# Nanobody recognition of toxin HicA

The target is toxin HicA: MPKLRPEKPTEVIRKLRQLGFEGPFGGGRHPVMRRPQTGKKISVPMHKGQDLPIGTLRAILRAVGISIEEWAKL

The starting nanobody, numbered sequentially along its chain like the target: ELQLVESGGGLVQAGGSLTVSCAASGRTSSIFLMGWSRQAPGKERELVAVITSVGYTYYADTVKGRFTISRDNAKNTLYLQMNSLKPEDTAMYYCAARRIGRFTATYWGQGTQVTVSG

Here is the predicted structure of the unmutated complex.
Amino acid sequence: MPKLRPEKPTEVIRKLRQLGFEGPFGGGRHPVMRRPQTGKKISVPMHKGQDLPIGTLRAILRAVGISIEEWAKL
Amino acid sequence: ELQLVESGGGLVQAGGSLTVSCAASGRTSSIFLMGWSRQAPGKERELVAVITSVGYTYYADTVKGRFTISRDNAKNTLYLQMNSLKPEDTAMYYCAARRIGRFTATYWGQGTQVTVSG
């Protein structure tokens, strides 16, 4: 069974784009991705050289409405 | 090719209930997002509800508390239960689906008519 692991912010943005999100929008360390159909916004913390921790990824997956199994296939 | 076929529309009196369904067939793998939109005569099509593959939902404010979207992934079937119907709910109801992929197109059905009389 796939397990959730820390991922780079750029990889998270790439996966969100495959799920229909646009972005990133805004500057700084917390750019936002947006699903145009619903207006759902997801903040993606971006700290140079740092992966997103598992807790943050879990919150993102919950906000997107996707399983770990589906996310791992992206 | 992915095909979407709606059914269950009809005439119903105000205050009544109706369920519309959408059967997906063909290449149904990688469908992540499904939803319902509606279009009344002379108006732009508007989003009604969306559901993800794991069941997270979004509803337009105009239908919250009255409509319920659900999805049977094993049967590739989408449902919209509509309760407390009002004449302003009268519209052609369209099923939509999107696959995973950055530039994937939205697939649409041909629609099913729902008419609510007072």

All structures and outcomes here are computed predictions, not measurements.

## 1. Positions 100 and 103

The first design mutates binder isoleucine 100 to leucine and phenylalanine 103 to glycine. Against the starting nanobody, the reference until a design surpasses it, this is predicted to be the weaker binder.

In the binder's CDR3 loop, Ile100 rests against target Gln18, Leu19 and Leu74. Leucine, branching farther from the backbone, instead meets target Glu70, Lys73 and Leu74. Binder Gly101 also loses its backbone-to-backbone hydrogen bond with target Gln18, a plausible cost. Neither residue at 103 makes steady contact.

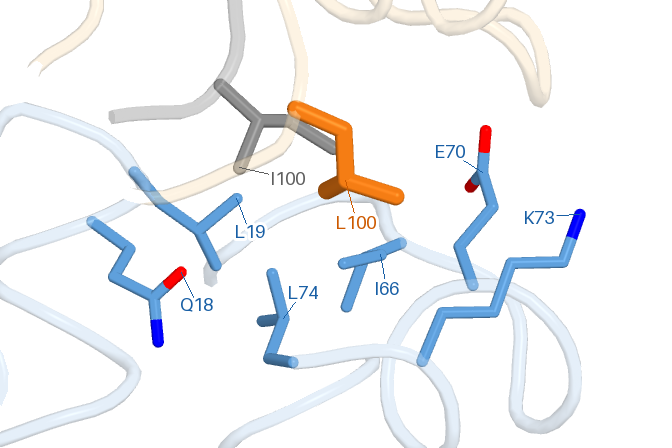
Isoleucine 100 to leucine, with the old side chain gray, the new one orange, and target residues including Gln18, Leu19 and Leu74 blue. Dashes in these pictures mark polar contacts in a single prediction; the description keeps to bonds found in a majority of the models.

## 2. Positions 58, 98 and 100

Mutating tyrosine 58 to aspartate, arginine 98 to glutamate and isoleucine 100 to leucine gives a predicted affinity loss.

In CDR2, Asp58 keeps tyrosine's contact with target Thr38 and adds a hydrogen bond. In CDR3, Glu98 finds no steady partner, and Leu100 leaves target Gln18 and Leu19. The pose shifts, separating binder Val54 from target Ile66 and Ser67. New hydrogen bonds to target Lys40 and Lys73 apparently do not compensate.

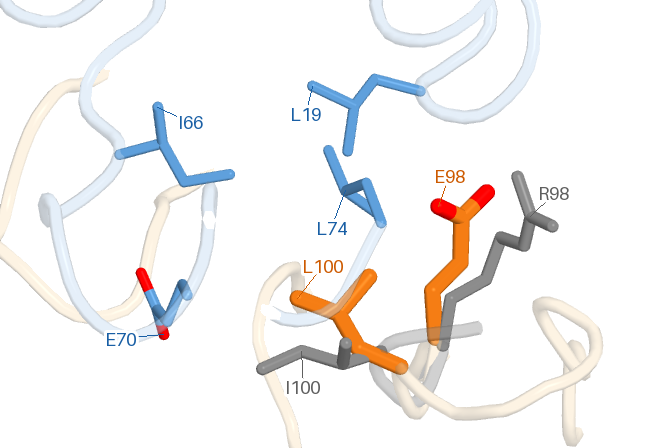
Isoleucine 100 to leucine and arginine 98 to glutamate near target Leu19, Glu70 and Leu74, with the old binder laid onto the new pose.

## 3. Positions 53, 56 and 100

With serine 53 to asparagine, tyrosine 56 to glutamate and isoleucine 100 to histidine, predicted affinity falls sharply.

In the reference, CDR2 residue Ser53 hydrogen-bonds to target Glu70, and binder Tyr56 lies against target Gly65. The mutations alter both sites and make the hydrophobic position 100 more polar. No reliable pose emerges, so the new contacts are unknown.

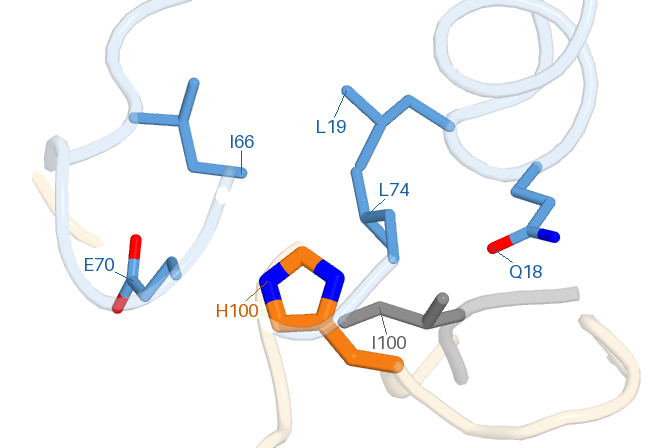
Isoleucine 100 to histidine, with target Gln18, Leu19 and Leu74.

## 4. Positions 30, 98 and 100

This design mutates serine 30 to glycine, arginine 98 to glutamate and isoleucine 100 to leucine. It is expected to bind more weakly than the reference.

Position 30, in CDR1, makes no lasting contact either way, and Glu98 only grazes target Leu19. Leu100 again trades target Gln18 and Leu19 for Glu70. Other hydrogen bonds to target Gln18 replace the backbone pairing, but binder Val50 and Val54 lose contact with target Thr38 and Ile66, respectively, which may contribute.

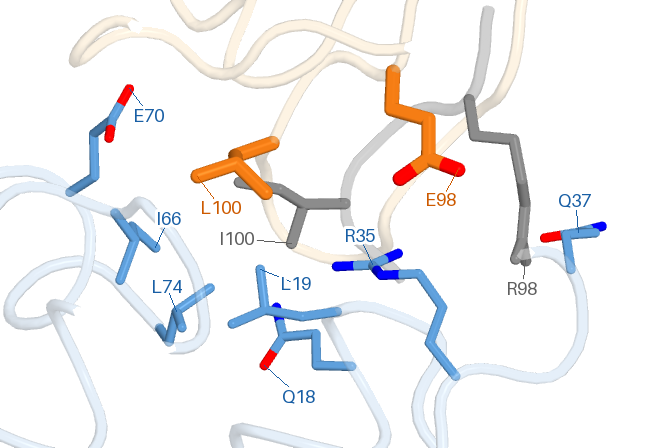
Isoleucine 100 to leucine and arginine 98 to glutamate, with target Leu19, Arg35, Glu70 and Leu74.

## 5. Positions 54, 100 and 101

Mutating valine 54 to glutamine, isoleucine 100 to tryptophan and glycine 101 to serine brings a large predicted affinity loss.

The reference's Val54 fits against target Gly65, Ile66 and Ser67, while its Ile100 and Gly101 sit close to target Gln18. All three replacements are larger and might crowd these sites, but the design cannot be placed with enough confidence to tell.

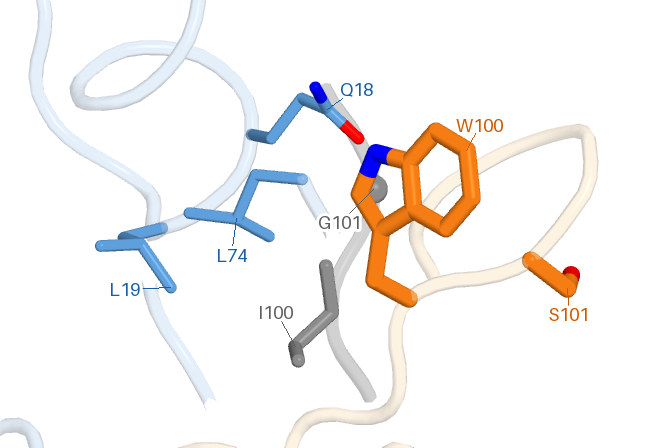
Isoleucine 100 to tryptophan and glycine 101 to serine, laid onto the reference pose beside target Gln18, Leu19 and Leu74.

## 6. Positions 56, 98 and 101

With tyrosine 56 to tryptophan, arginine 98 to alanine and glycine 101 to threonine, modelled affinity goes down.

Trp56 covers target Gly65 as tyrosine does, and Ala98 gives up only glancing contacts. Thr101 loses the backbone bond to target Gln18. Glycine permits backbone shapes that branched threonine resists, which may explain the broken bond.

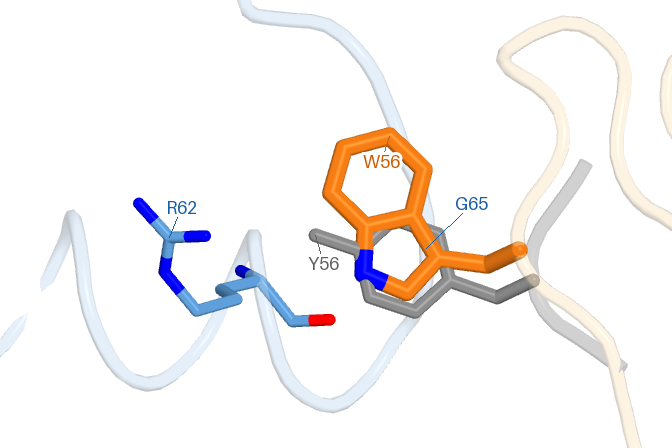
Tyrosine 56 to tryptophan, with target Arg62 and Gly65.

## 7. Positions 52, 56 and 102

Here the mutations are threonine 52 to methionine, tyrosine 56 to serine and arginine 102 to aspartate. The design is predicted to be a weaker binder than the reference.

Met52 still touches target Gly65 but lacks the hydroxyl with which threonine can bond to its backbone, and the small Ser56 scarcely reaches it. Asp102 removes a like-charge pairing with target Arg17, yet forms no salt bridge in its place. The pose shifts, perhaps because CDR2 is less well anchored.

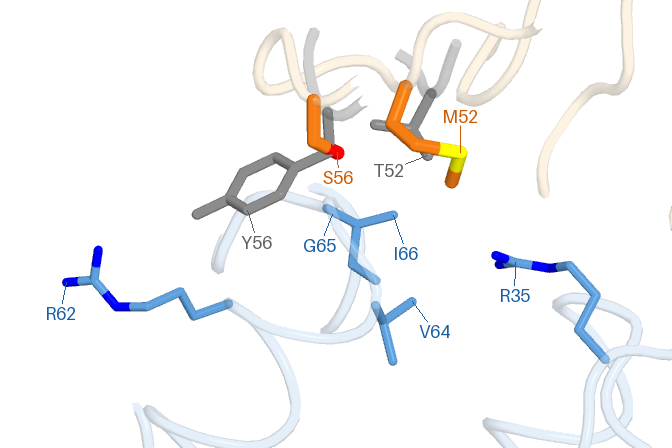
Threonine 52 to methionine and tyrosine 56 to serine, with target Val64, Gly65 and Ile66.

## 8. Positions 58, 98 and 99

Mutating tyrosine 58 to phenylalanine, arginine 98 to lysine and arginine 99 to tyrosine yields a computed affinity loss.

Phe58 preserves the packing against target Thr38. Lys98 still brushes target Gln37, and Tyr99 loses only a marginal contact with target Gln18. These small differences do not explain the result.

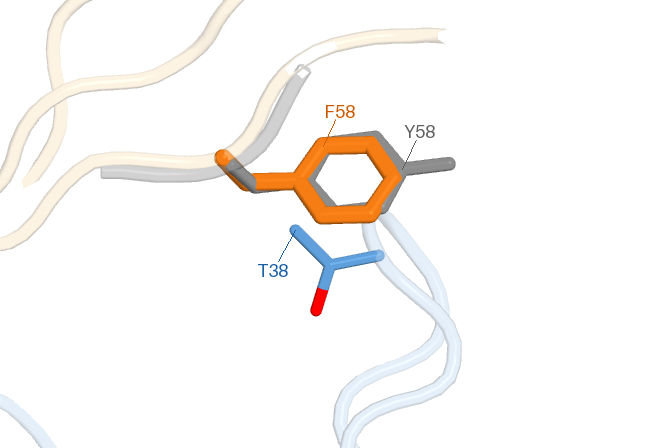
Tyrosine 58 to phenylalanine, with target Thr38.

## 9. Positions 52, 53 and 102

With threonine 52 to alanine, serine 53 to histidine and arginine 102 to glutamine, predicted affinity drops steeply.

The reference's Thr52 and Ser53 hydrogen-bond to the target's Gly65 backbone and Glu70, while its Arg102 lies against target Arg17. Removing both small hydroxyl side chains is a plausible cause, although no dependable pose is available to confirm it.

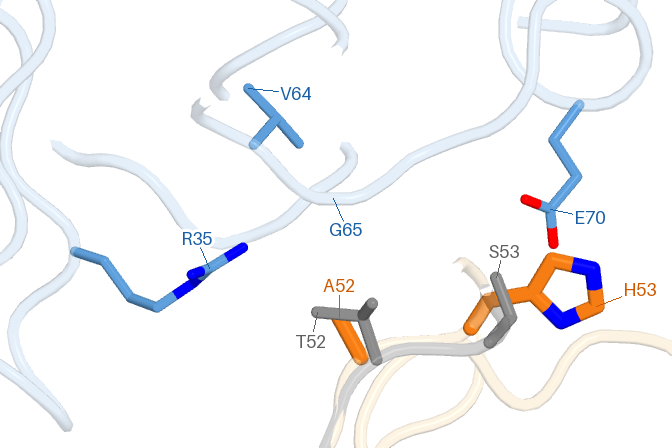
Serine 53 to histidine and threonine 52 to alanine, laid onto the reference pose near target Gly65 and Glu70.

## 10. Positions 56, 58 and 100

This design mutates tyrosine 56 to aspartate, tyrosine 58 to serine and isoleucine 100 to tyrosine. It is expected to bind far more weakly than the reference.

The rings that cover target Gly65 and Thr38 give way to short polar groups, while a bulky ring replaces the isoleucine beside target Leu19 and Leu74. The resulting pose is uncertain, and the three effects cannot be separated.

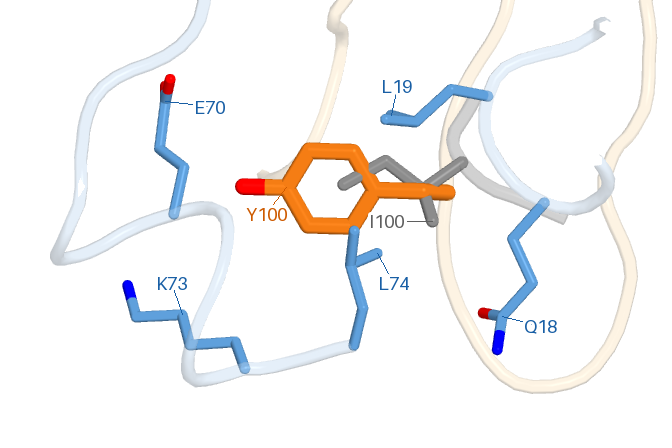
Isoleucine 100 to tyrosine, with target Gln18, Leu19 and Leu74.

## 11. Positions 98 and 100

Mutating arginine 98 to threonine and isoleucine 100 to leucine leads to a predicted affinity loss.

Thr98 has no steady partner, and Leu100 meets only target Glu70 instead of Gln18, Leu19 and Leu74. The backbone bond from binder Gly101 to target Gln18 also disappears. CDR3 seems to surrender its hold while gaining little in exchange.

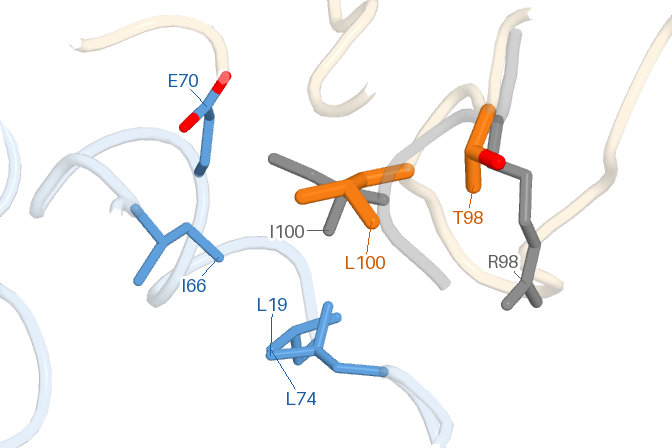
Isoleucine 100 to leucine and arginine 98 to threonine near target Leu19, Glu70 and Leu74, with the old binder laid onto the new pose.

## 12. Positions 56 and 103

With tyrosine 56 to lysine and phenylalanine 103 to glycine, predicted affinity goes up. Both mutations pass into the new reference.

Lys56 keeps the contact with target Gly65, and its long, flexible chain also reaches target Ala63. Gly103 makes no steady contact but may free the loop, and binder Ile100 loses touch with target Gln18. Either mutation could account for the gain.

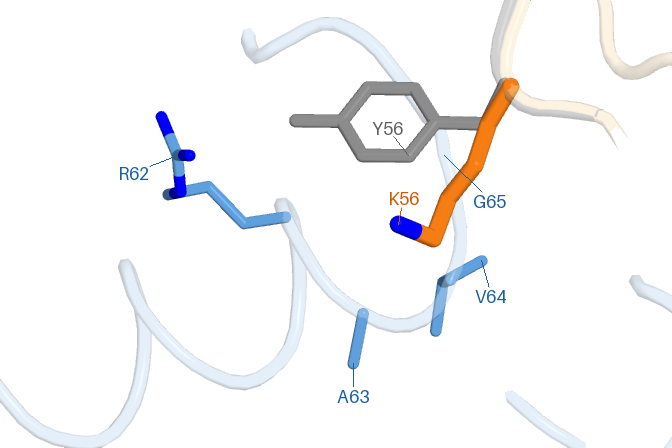
Tyrosine 56 to lysine, with target Arg62, Ala63, Val64 and Gly65.

## 13. Positions 53, 58 and 100

The mutations are serine 53 to asparagine, tyrosine 58 to threonine and isoleucine 100 to leucine. Against the new reference, this is predicted to be a much weaker binder.

The replaced residues supply a hydrogen bond to target Glu70 and packing against target Thr38, Leu19 and Leu74. As in design 3, which also carries Asn53, no trustworthy pose results. That casts suspicion on asparagine without isolating it.

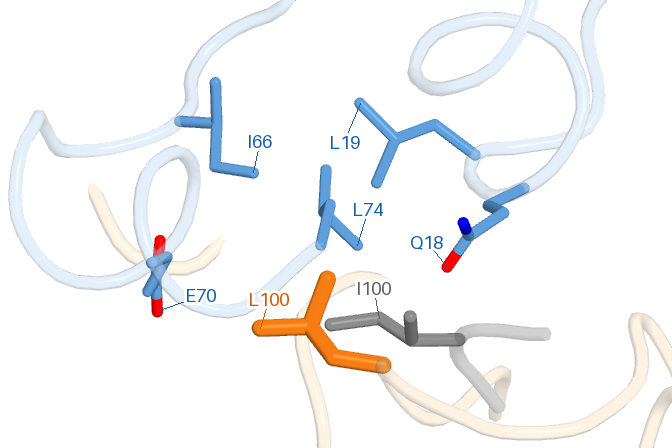
Isoleucine 100 to leucine, with target Leu19, Glu70 and Leu74.

## 14. Positions 100 and 104

Mutating isoleucine 100 to leucine and threonine 104 to arginine produces a modelled affinity loss.

Leu100 exchanges target Leu19 for Glu70, while CDR3 position 104 remains without a steady partner. Binder Phe32, Leu33 and Val50 lose contact with target Val64, Arg35 and Thr38, respectively, and binder Lys56 approaches the similarly charged target Lys40. Little appears to offset these costs.

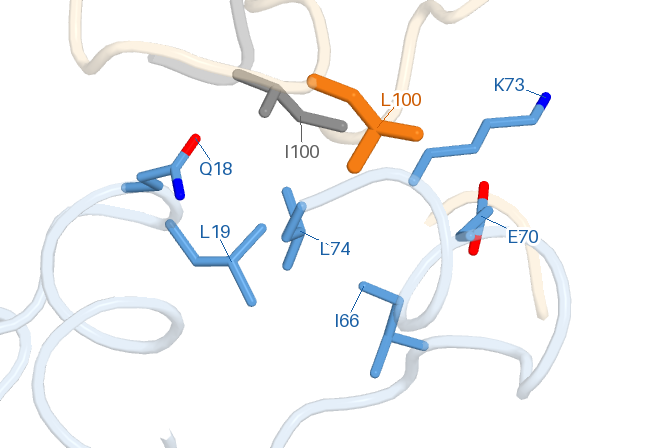
Isoleucine 100 to leucine, with target Leu19, Glu70, Lys73 and Leu74.

## 15. Positions 98, 100 and 105

With arginine 98 to glutamate, isoleucine 100 to leucine and alanine 105 to leucine, predicted affinity rises. All three mutations join the reference.

Whereas Arg98 only skims target Gly20 and Gln37, Glu98 forms a salt bridge with target Arg35. Leu100 settles against target Glu70, Lys73 and Leu74, Leu105 just reaches target Gln37, and binder Gly103 gains a backbone-to-backbone bond with target Gln18.

The lost packing and lysine pairing of design 14 recur, but the new polar bonds plausibly outweigh them. Designs 2 and 4 carry Glu98 and Leu100 without this salt bridge, so the pair's value seems to depend on the surrounding residues.

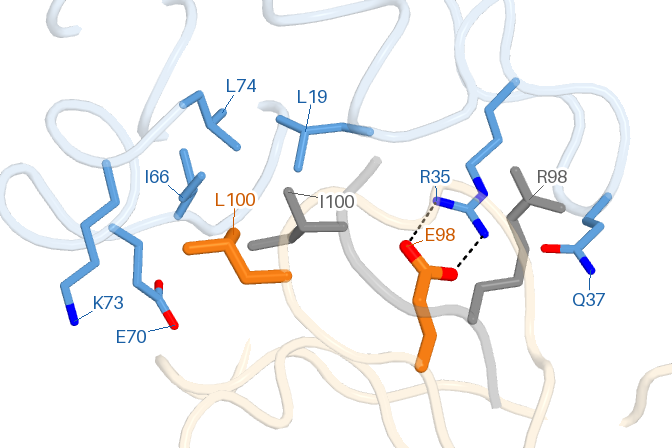
Isoleucine 100 to leucine and arginine 98 to glutamate, with target Arg35, Glu70, Lys73 and Leu74.

## 16. Positions 58, 104 and 106

Mutating tyrosine 58 to aspartate, threonine 104 to arginine and threonine 106 to aspartate gives a predicted affinity gain, and this design becomes the reference.

Asp58 trades packing against target Thr38 for a salt bridge with target Lys40, absent in design 2. Its charge may also ease the repulsion between that lysine and binder Lys56. Position 104 still only grazes target Arg35 and Gln37, and 106 has no steady contact. Elsewhere, binder Leu47 meets target Thr38, and binder Leu105 engages target Gln37 through packing and a backbone hydrogen bond.

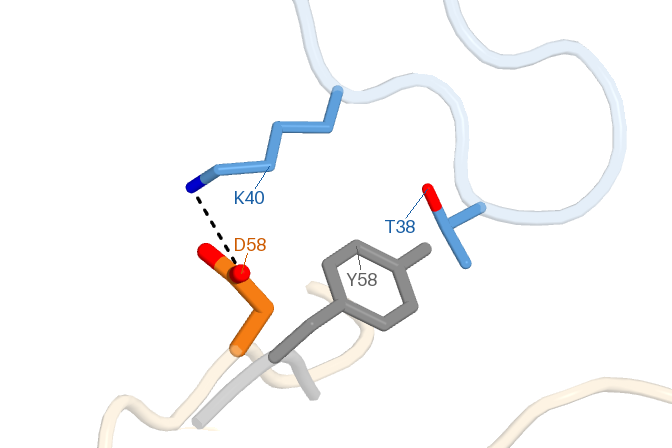
Tyrosine 58 to aspartate, with target Thr38 and Lys40.

## 17. Positions 53, 100 and 101

With serine 53 to arginine, leucine 100 to valine and glycine 101 to arginine, computed affinity falls far below that of the reference.

Arg53 replaces serine's hydrogen bond to target Glu70 with a salt bridge, and Arg101 bonds to the backbone of target Lys73. However, the shorter Val100 retains only target Leu74, and binder Glu98 loses its bridge to target Arg35. Accommodating two long side chains may disturb more than their new bonds repay.

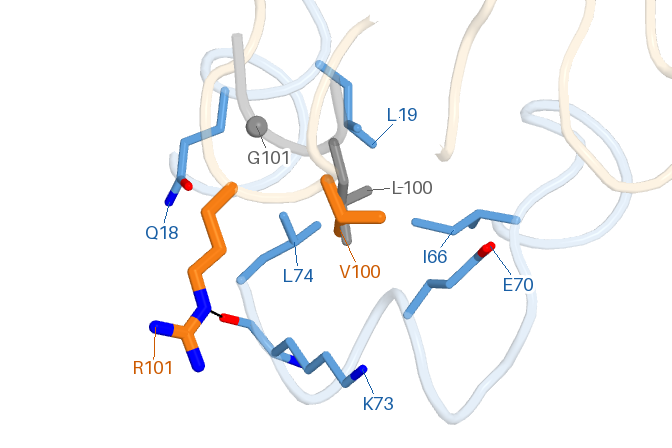
Leucine 100 to valine and glycine 101 to arginine, with target Glu70, Lys73 and Leu74.

## What HicA wants from a binder

The best overall is design 16: ELQLVESGGGLVQAGGSLTVSCAASGRTSSIFLMGWSRQAPGKERELVAVITSVGKTDYADTVKGRFTISRDNAKNTLYLQMNSLKPEDTAMYYCAAERLGRGRLDYWGQGTQVTVSG

It accumulates the mutations of designs 12, 15 and 16, has a confidently modelled interface, and is predicted to bind far better than the starting nanobody.

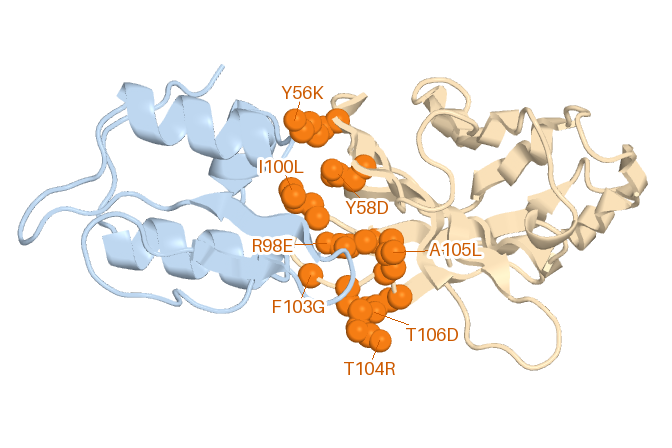
The final complex, with HicA pale blue, the nanobody pale orange, and side chains that differ from the start as orange spheres.

The predictions favor hydrophobic binder residues around target Gly65: Phe32, which also meets target Leu19 and Ile66, and Val54. Beside them, the small hydroxyl residues Thr52 and Ser53 bond to the target's Gly65 backbone and Glu70. Binder Lys56 adds packing against target Gly65, while binder Leu47 and Val50 cover target Thr38.

They also favor acidic side chains at binder positions 58 and 98, provided these reach target Lys40 and Arg35. In CDR3, the preferred arrangement has a medium aliphatic residue at 100 against target Leu74, a glycine backbone paired with target Gln18, and Leu105 against target Gln37. Leucine at 100 is favored only in the company of Lys56, Glu98, Gly103 and Leu105.

The predictions disfavor designs that replace Thr52 or Ser53, put a ring at 100, add a side chain at 101, or break the backbone pairing with target Gln18. Because the mutations always come in groups, these preferences are firmer for combinations than for any single residue.